A phenylalanine in a surface loop is the most distinctive residue of this site on the DUF4625 domain-containing protein from Fluviicola. Binding effects and structures described here were predicted by models and should not be taken as experimental results.

Target: MRTFFITTILVSSLSFTACKKEKKTEEESEHEHTTALITITSPNENDTIQGDFVVTGSITGTDNLHGYQITVTNTLNDSIVYQNEVHDHLADFTINQAVAQPYTTFTPLKLEVVVALDHDGNKENKVVHFVVH

Starting binder: SPELAEEIVSFFERLEERGLSREFIAVLRYLLARFMENASPERRELLIRVAESILPDDPEDLDRFLRIIERIAERA

In silico complex, binder last:
Amino acid sequence: MRTFFITTILVSSLSFTACKKEKKTEEESEHEHTTALITITSPNENDTIQGDFVVTGSITGTDNLHGYQITVTNTLNDSIVYQNEVHDHLADFTINQAVAQPYTTFTPLKLEVVVALDHDGNKENKVVHFVVH
Amino acid sequence: SPELAEEIVSFFERLEERGLSREFIAVLRYLLARFMENASPERRELLIRVAESILPDDPEDLDRFLRIIERIAERA
């Protein structure tokens, strides 16, 4: 009974200490989740743009990011106007992407930037809705 | 509101009868739907800007559209 209580307390203490150490290390690794700030300086939400345009902005990660995707779609018919992927492992990206668009009439577009935060499928995104003509 | 929905349908049917292009009608419907989802001043301004550029020169069409926008904003 006495040895069982001491063994239970020691096992519980070791389990809590190992769990806390493993949890703290894992939590610091897991809970130090990489995050990203996606800033789009152009186009802005509800902009009207004549002709071709340039997507400008930046991505700033708290650690190395695992790349990003830019997609521009026509929201009337879901056709892809532009799409590209960047597969670099960097903490910072500059976005300066020229986009040609074929429209001669007012056309609503959606810009989406998706950032891969890690190898585990965690992502962040930014969406901008605007009109071209 | 069923009354507002009927007014919106009627407005676009009139534009079709007047021969406004399918592309122009589609973008106005899209931007109007976005304004109905979130009646922000920015979405209102974009919607009016596009409407002024593409609606027929008949002032009744613009006036009717502006009343629809106002009714949507009042619900928000």

Target F106 lay against binder V27 from helix 2 and V50, S53 and I54 from helix 3. Nearby, binder Y30 hydrogen-bonded to target T75, binder R34 formed a salt bridge with target E45, and binder L31 and L46 touched target V131. Every substitution below is in the binder.

## Mutant 1

E23->Q + R49->E ranked better than the start and became the running best. In helix 2, E23 had only grazed target T105, whereas Q23 hydrogen-bonded to the F106 backbone, something a neutral amide suits. In helix 3, E49 kept arginine's hydrogen bond to target T48 and also nestled against it. Either substitution could have helped.

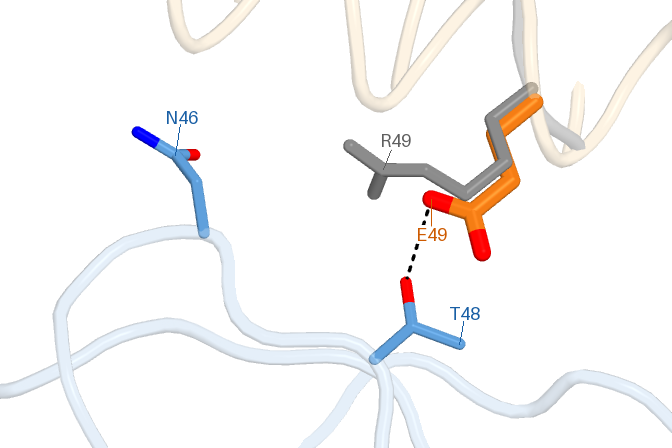
R49->E beside target N46 and T48, with the old side chain gray, the new one orange and target residues blue. In every panel, a dashed line is a polar contact in that particular model; some don't hold up in repeat predictions, and the text doesn't count them.

## Mutant 2

With D61->S, predicted affinity was much lower. Neither residue at this helix 4 position had a lasting target contact. Binder V27 lost touch with target P108, but the contacts do not explain so large a drop.

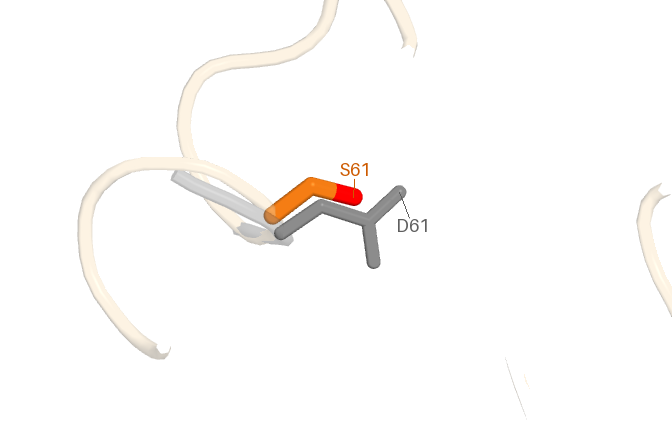
D61->S, with no target residue close enough to draw.

## Mutant 3

F24->D was expected to enhance affinity and was carried forward. It gave up the contact between this helix 2 ring and target T105, while neighboring Q23 gained a hydrogen bond to target T107. Removing the bulky ring may have let the helix settle differently.

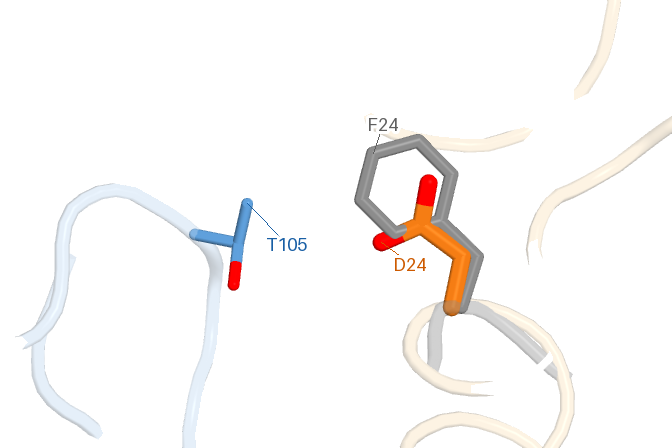
F24->D beside target T105.

## Mutant 4

Q23->L + R34->A + E49->M + V50->Q ranked far worse, and the complex could not be modelled reliably. The substitutions removed polar groups that had bonded to target F106, T107, E45 and T48, and put an amide where valine had met the F106 ring. Their effects cannot be separated.

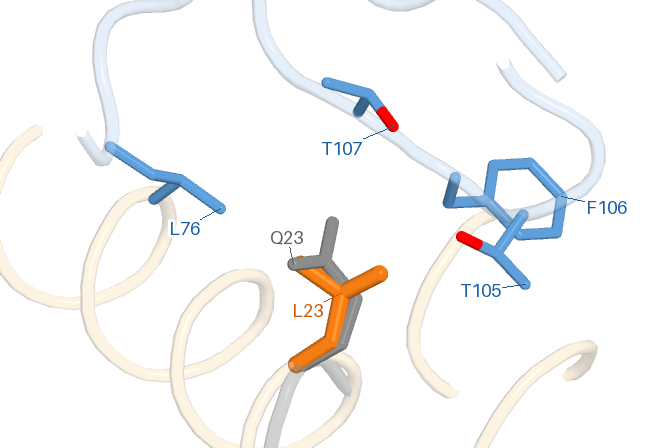
Q23->L near target L76, T105, F106 and T107, overlaid on the earlier design's pose.

## Mutant 5

Predicted affinity fell sharply for L46->E + V50->A, whose placement was uncertain. In helix 3, L46 had rested against target N46 and V131, and V50 against F106. Adding a charge and shrinking a side chain probably disrupted this nonpolar patch.

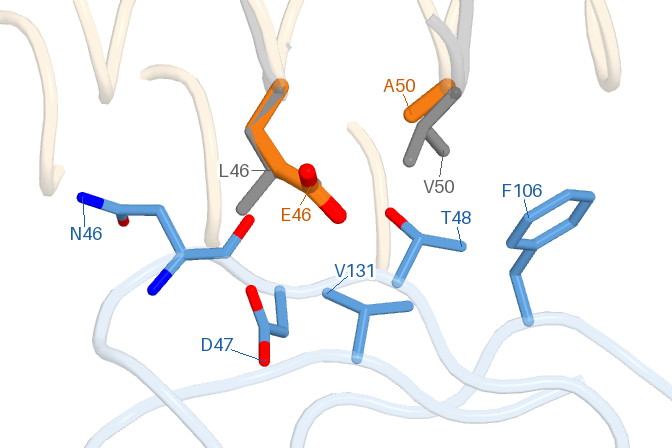
L46->E + V50->A near target N46, D47, T48, F106 and V131, overlaid on the earlier design's pose.

## Mutant 6

Q23->G + R34->Q + E42->Q + L46->F ranked far below the running best, with no dependable binding arrangement. Glycine could not supply Q23's hydrogen bonds, nor glutamine R34's salt bridge. Both helix 3 substitutions also altered residues that had touched target N46, leaving several possible causes.

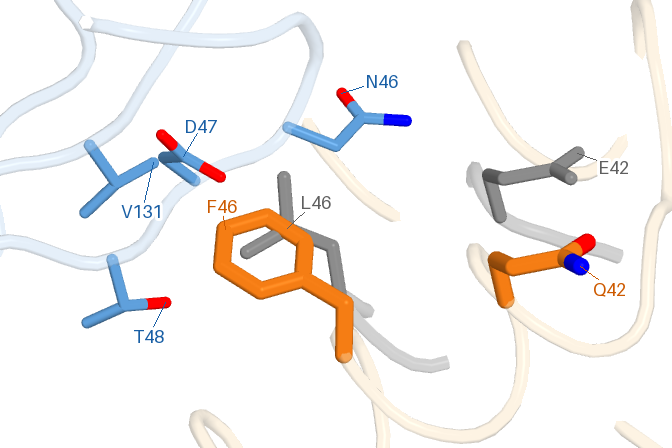
L46->F + E42->Q near target N46, D47, T48 and V131.

## Mutant 7

Q23->I + R34->L + E42->T + R43->P was expected to reduce affinity greatly, and its position on the target was unresolved. Nonpolar residues replaced those bonding to target F106, T107 and E45. Beside target N46, proline may also have disturbed helix 3.

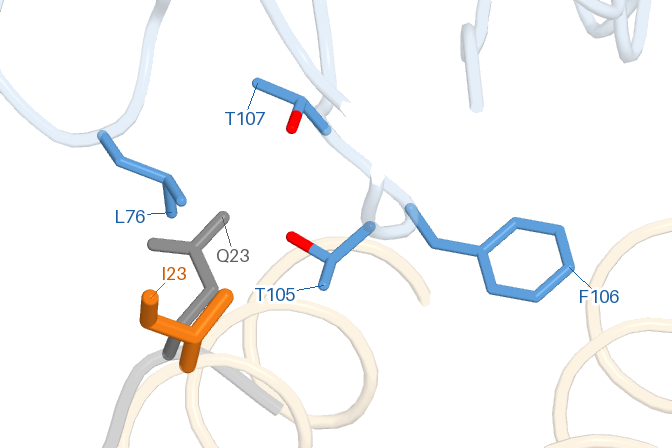
Q23->I near target L76, T105, F106 and T107.

## Mutant 8

R43->N + L46->K ranked much worse. N43 hydrogen-bonded to target N46, which arginine had only brushed. K46 kept touching N46 and bonded to target D47 and the E45 backbone, but left V131. The binder's Q23 and E49 lost their hydrogen bonds to T107 and T48, and V27 left P108. The new polar contacts apparently cost a better fit across the site.

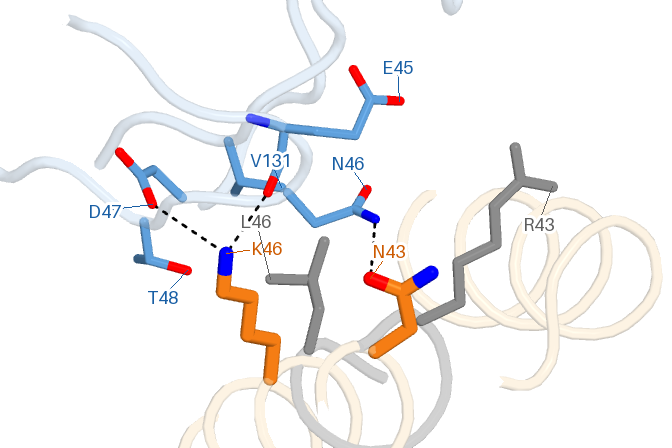
L46->K + R43->N near target E45, N46, D47, T48 and V131.

## Mutant 9

S40->T left predicted affinity about the same and was not kept. This binder loop position made no persistent target contact before or after, so an extra methyl group probably mattered little.

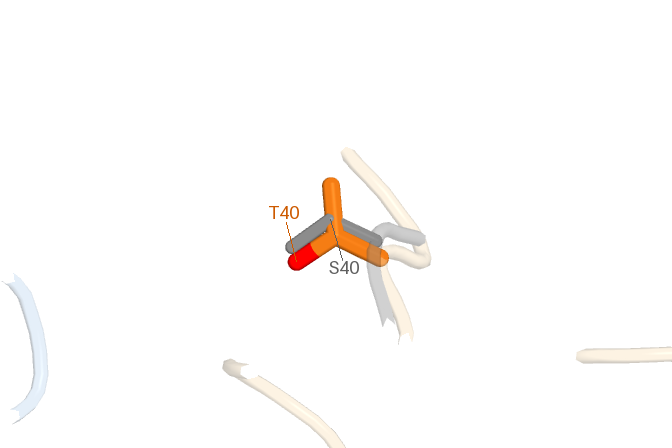
S40->T, with no target residue near enough to show.

## Mutant 10

E17->R + V27->T + E42->G + S53->A ranked better and became the running best. Threonine, shaped like valine but carrying a hydroxyl, preserved the contacts with target F106 and P108 and hydrogen-bonded to the F106 backbone, while Q23 lost its own bond there. A53 still touched F106, G42 largely let go of target N46, and position 17 in helix 1 stayed clear of the target. T27 is a plausible contributor, but was not tested alone.

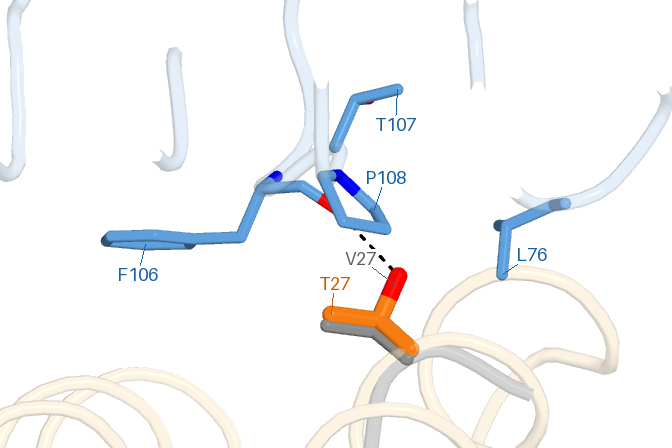
V27->T near target L76, F106, T107 and P108.

## Mutant 11

For Q23->D + T27->S + E49->L + A53->H, predicted affinity was lower. S27 retained the backbone hydrogen bond but, lacking threonine's methyl, no longer lay against target F106 and P108. D23 and L49 lost the hydrogen bonds to target T107 and T48, and binder Y30 lost its bond to T75. H53 still met F106. These losses together probably explain the decline.

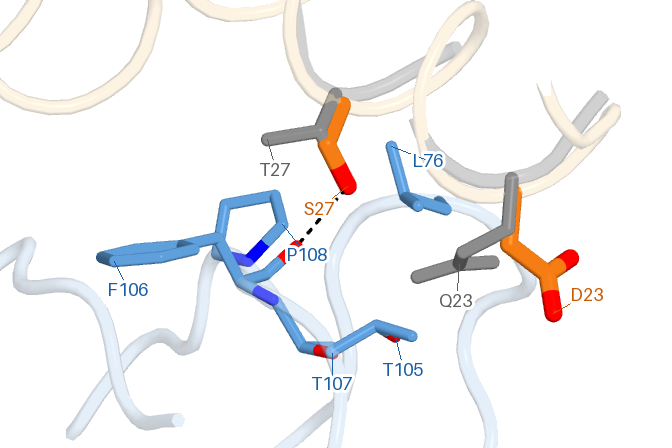
T27->S + Q23->D near target L76, T105, F106, T107 and P108.

## Mutant 12

V50->I ranked about level with the running best and was not adopted. Isoleucine touched target F106 as valine had, though binder E49 sat less snugly against T48. A slightly larger branched side chain seemed to be tolerated.

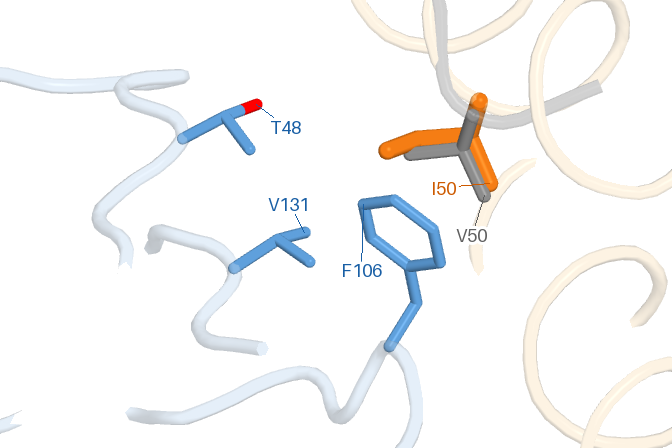
V50->I near target T48, F106 and V131.

## Mutant 13

A26->V + R34->Q + G42->D + E49->L was expected to reduce affinity substantially. Shorter, uncharged Q34 lost arginine's salt bridge to target E45 and its hydrogen bond and stacking with H129. L49 could not hydrogen-bond to target T48, while binder Q23 and T27 lost their holds on T107 and P108. V26 still touched target L76 and D42 met N46, evidently without compensating.

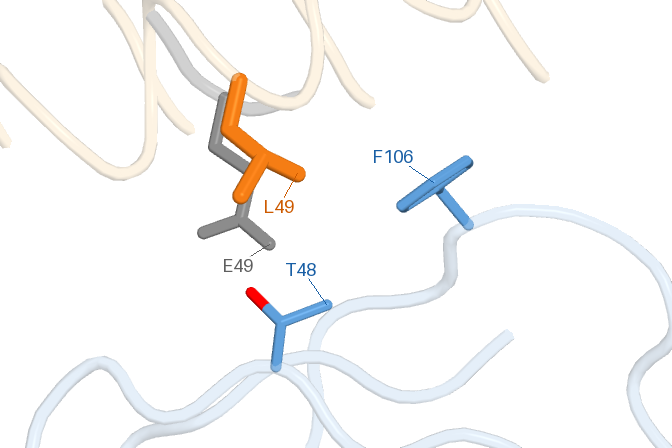
E49->L near target T48 and F106.

## Mutant 14

L31->F ranked far worse. The helix 2 ring kept leucine's contact with target V131 and reached P108 too, but binder Y30 lost its hydrogen bond to T75 and L46 came away from V131. The extra bulk probably displaced its neighbors.

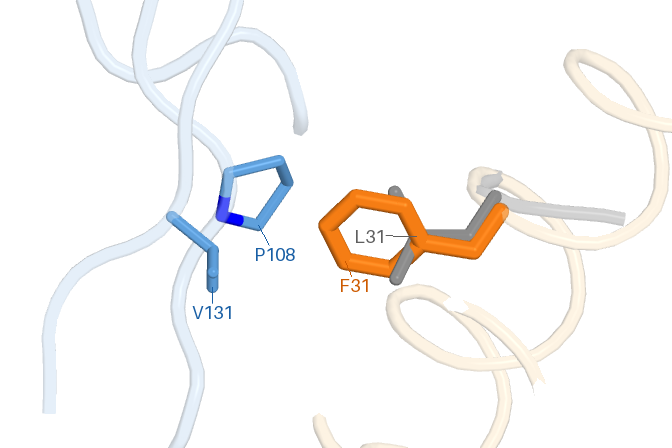
L31->F near target P108 and V131.

## Mutant 15

L46->W gave a much lower predicted affinity and no trustworthy model of the complex. This single substitution suggests that the space leucine filled against target N46 and V131 could not accommodate an indole ring.

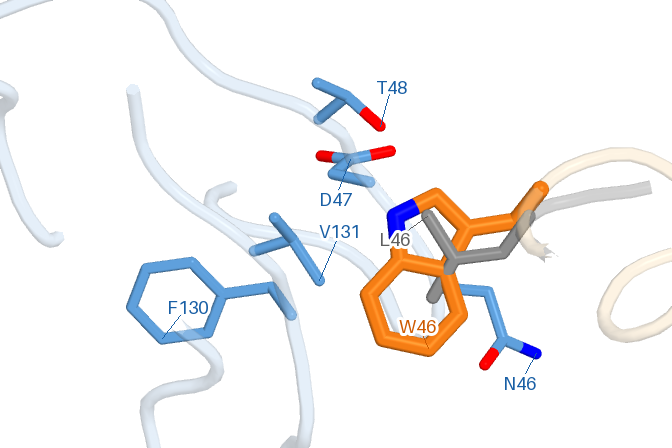
L46->W near target N46, D47, T48, F130 and V131, overlaid on the earlier design's pose.

## Mutant 16

Y30->H + L31->K + L46->I + E49->R ranked much worse and could not be placed with confidence. It shortened the residue spanning target T75, L76 and P108, changed both leucines touching V131, and restored arginine opposite T48. A charge beside V131 was probably unfavorable, though no substitution can be singled out.

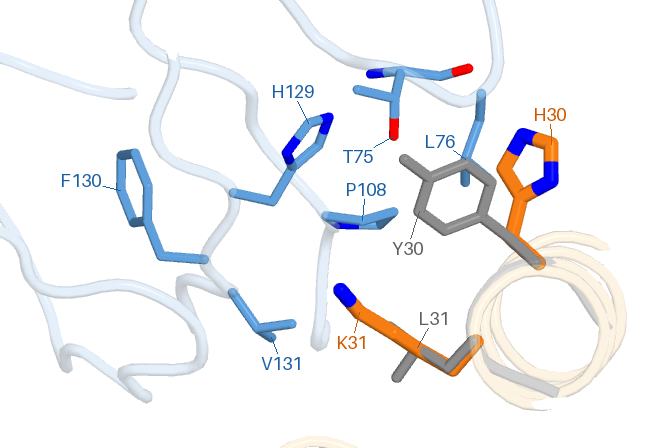
Y30->H + L31->K near target T75, L76, P108, H129, F130 and V131, overlaid on the earlier design's pose.

## Mutant 17

Predicted affinity dropped steeply with A26->S + L46->Y, and the binding geometry was uncertain. Serine added polarity where alanine had touched target L76. Tyrosine may have crowded target N46 and V131, consistent with the tryptophan result.

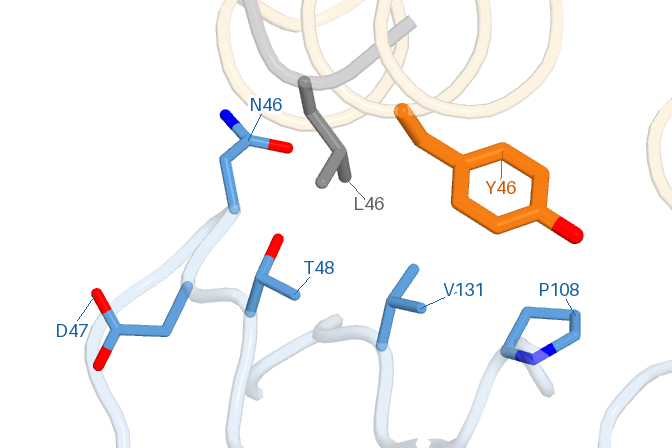
L46->Y near target N46, D47, T48, P108 and V131, overlaid on the earlier design's pose.

## Mutant 18

D24->E + Y30->L + L31->I + A53->L ranked far worse. L30 still reached target P108 but lost tyrosine's hydrogen bond to T75 and its contacts with T75 and L76. I31 only skimmed target V131, and binder E49 came away from T48. L53 still touched F106, and position 24 remained marginal. The thinner contact along helix 2 was a likely cause.

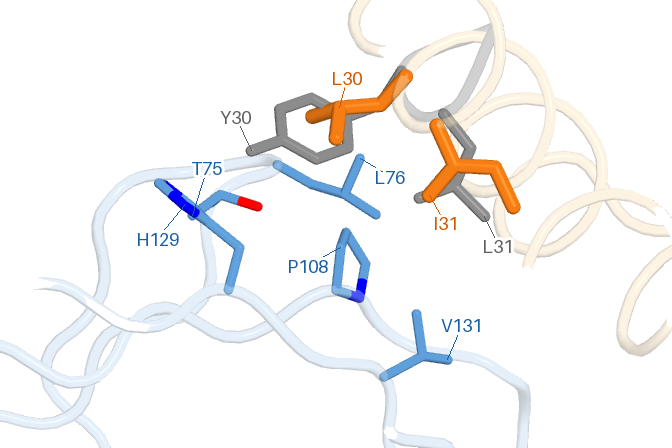
Y30->L + L31->I near target T75, L76, P108, H129 and V131.

## What the target wants

The best design was mutant 10, carrying E17->R + E23->Q + F24->D + V27->T + E42->G + R49->E + S53->A. It ranked far better than the start, with a confidently predicted interface.

Final binder: SPELAEEIVSFFERLERRGLSRQDIATLRYLLARFMENASPGRRELLIEVAEAILPDDPEDLDRFLRIIERIAERA

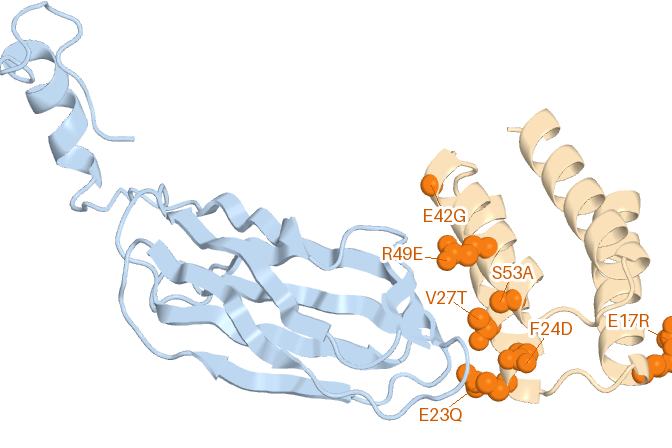
The whole final complex, with the target pale blue, the binder pale orange and side chains that differ from the start as orange spheres.

The predictions favored surrounding target F106 with modest nonpolar side chains: binder V50 (or isoleucine), A53 and I54, with T27 offering both a methyl group and a hydrogen bond to the backbone. Opposite target V131, they favored leucine at binder positions 31 and 46. Every mutant that changed either ranked far worse, although only L31->F and L46->W were isolated.

Around this core, the favored design placed A26 against target L76, Y30 across T75, L76 and P108, and long, positive R34 against E45 and H129. Binder Q23 and E49 supplied hydrogen bonds to T107 and T48. The evidence for these positions came from combined substitutions, so their individual weights are uncertain.

The predictions argued against aromatic bulk or charge beside V131, and against stripping out the surrounding polar contacts. They also favored aspartate over phenylalanine at binder position 24, and keeping D61, even though it made no lasting contact with the target.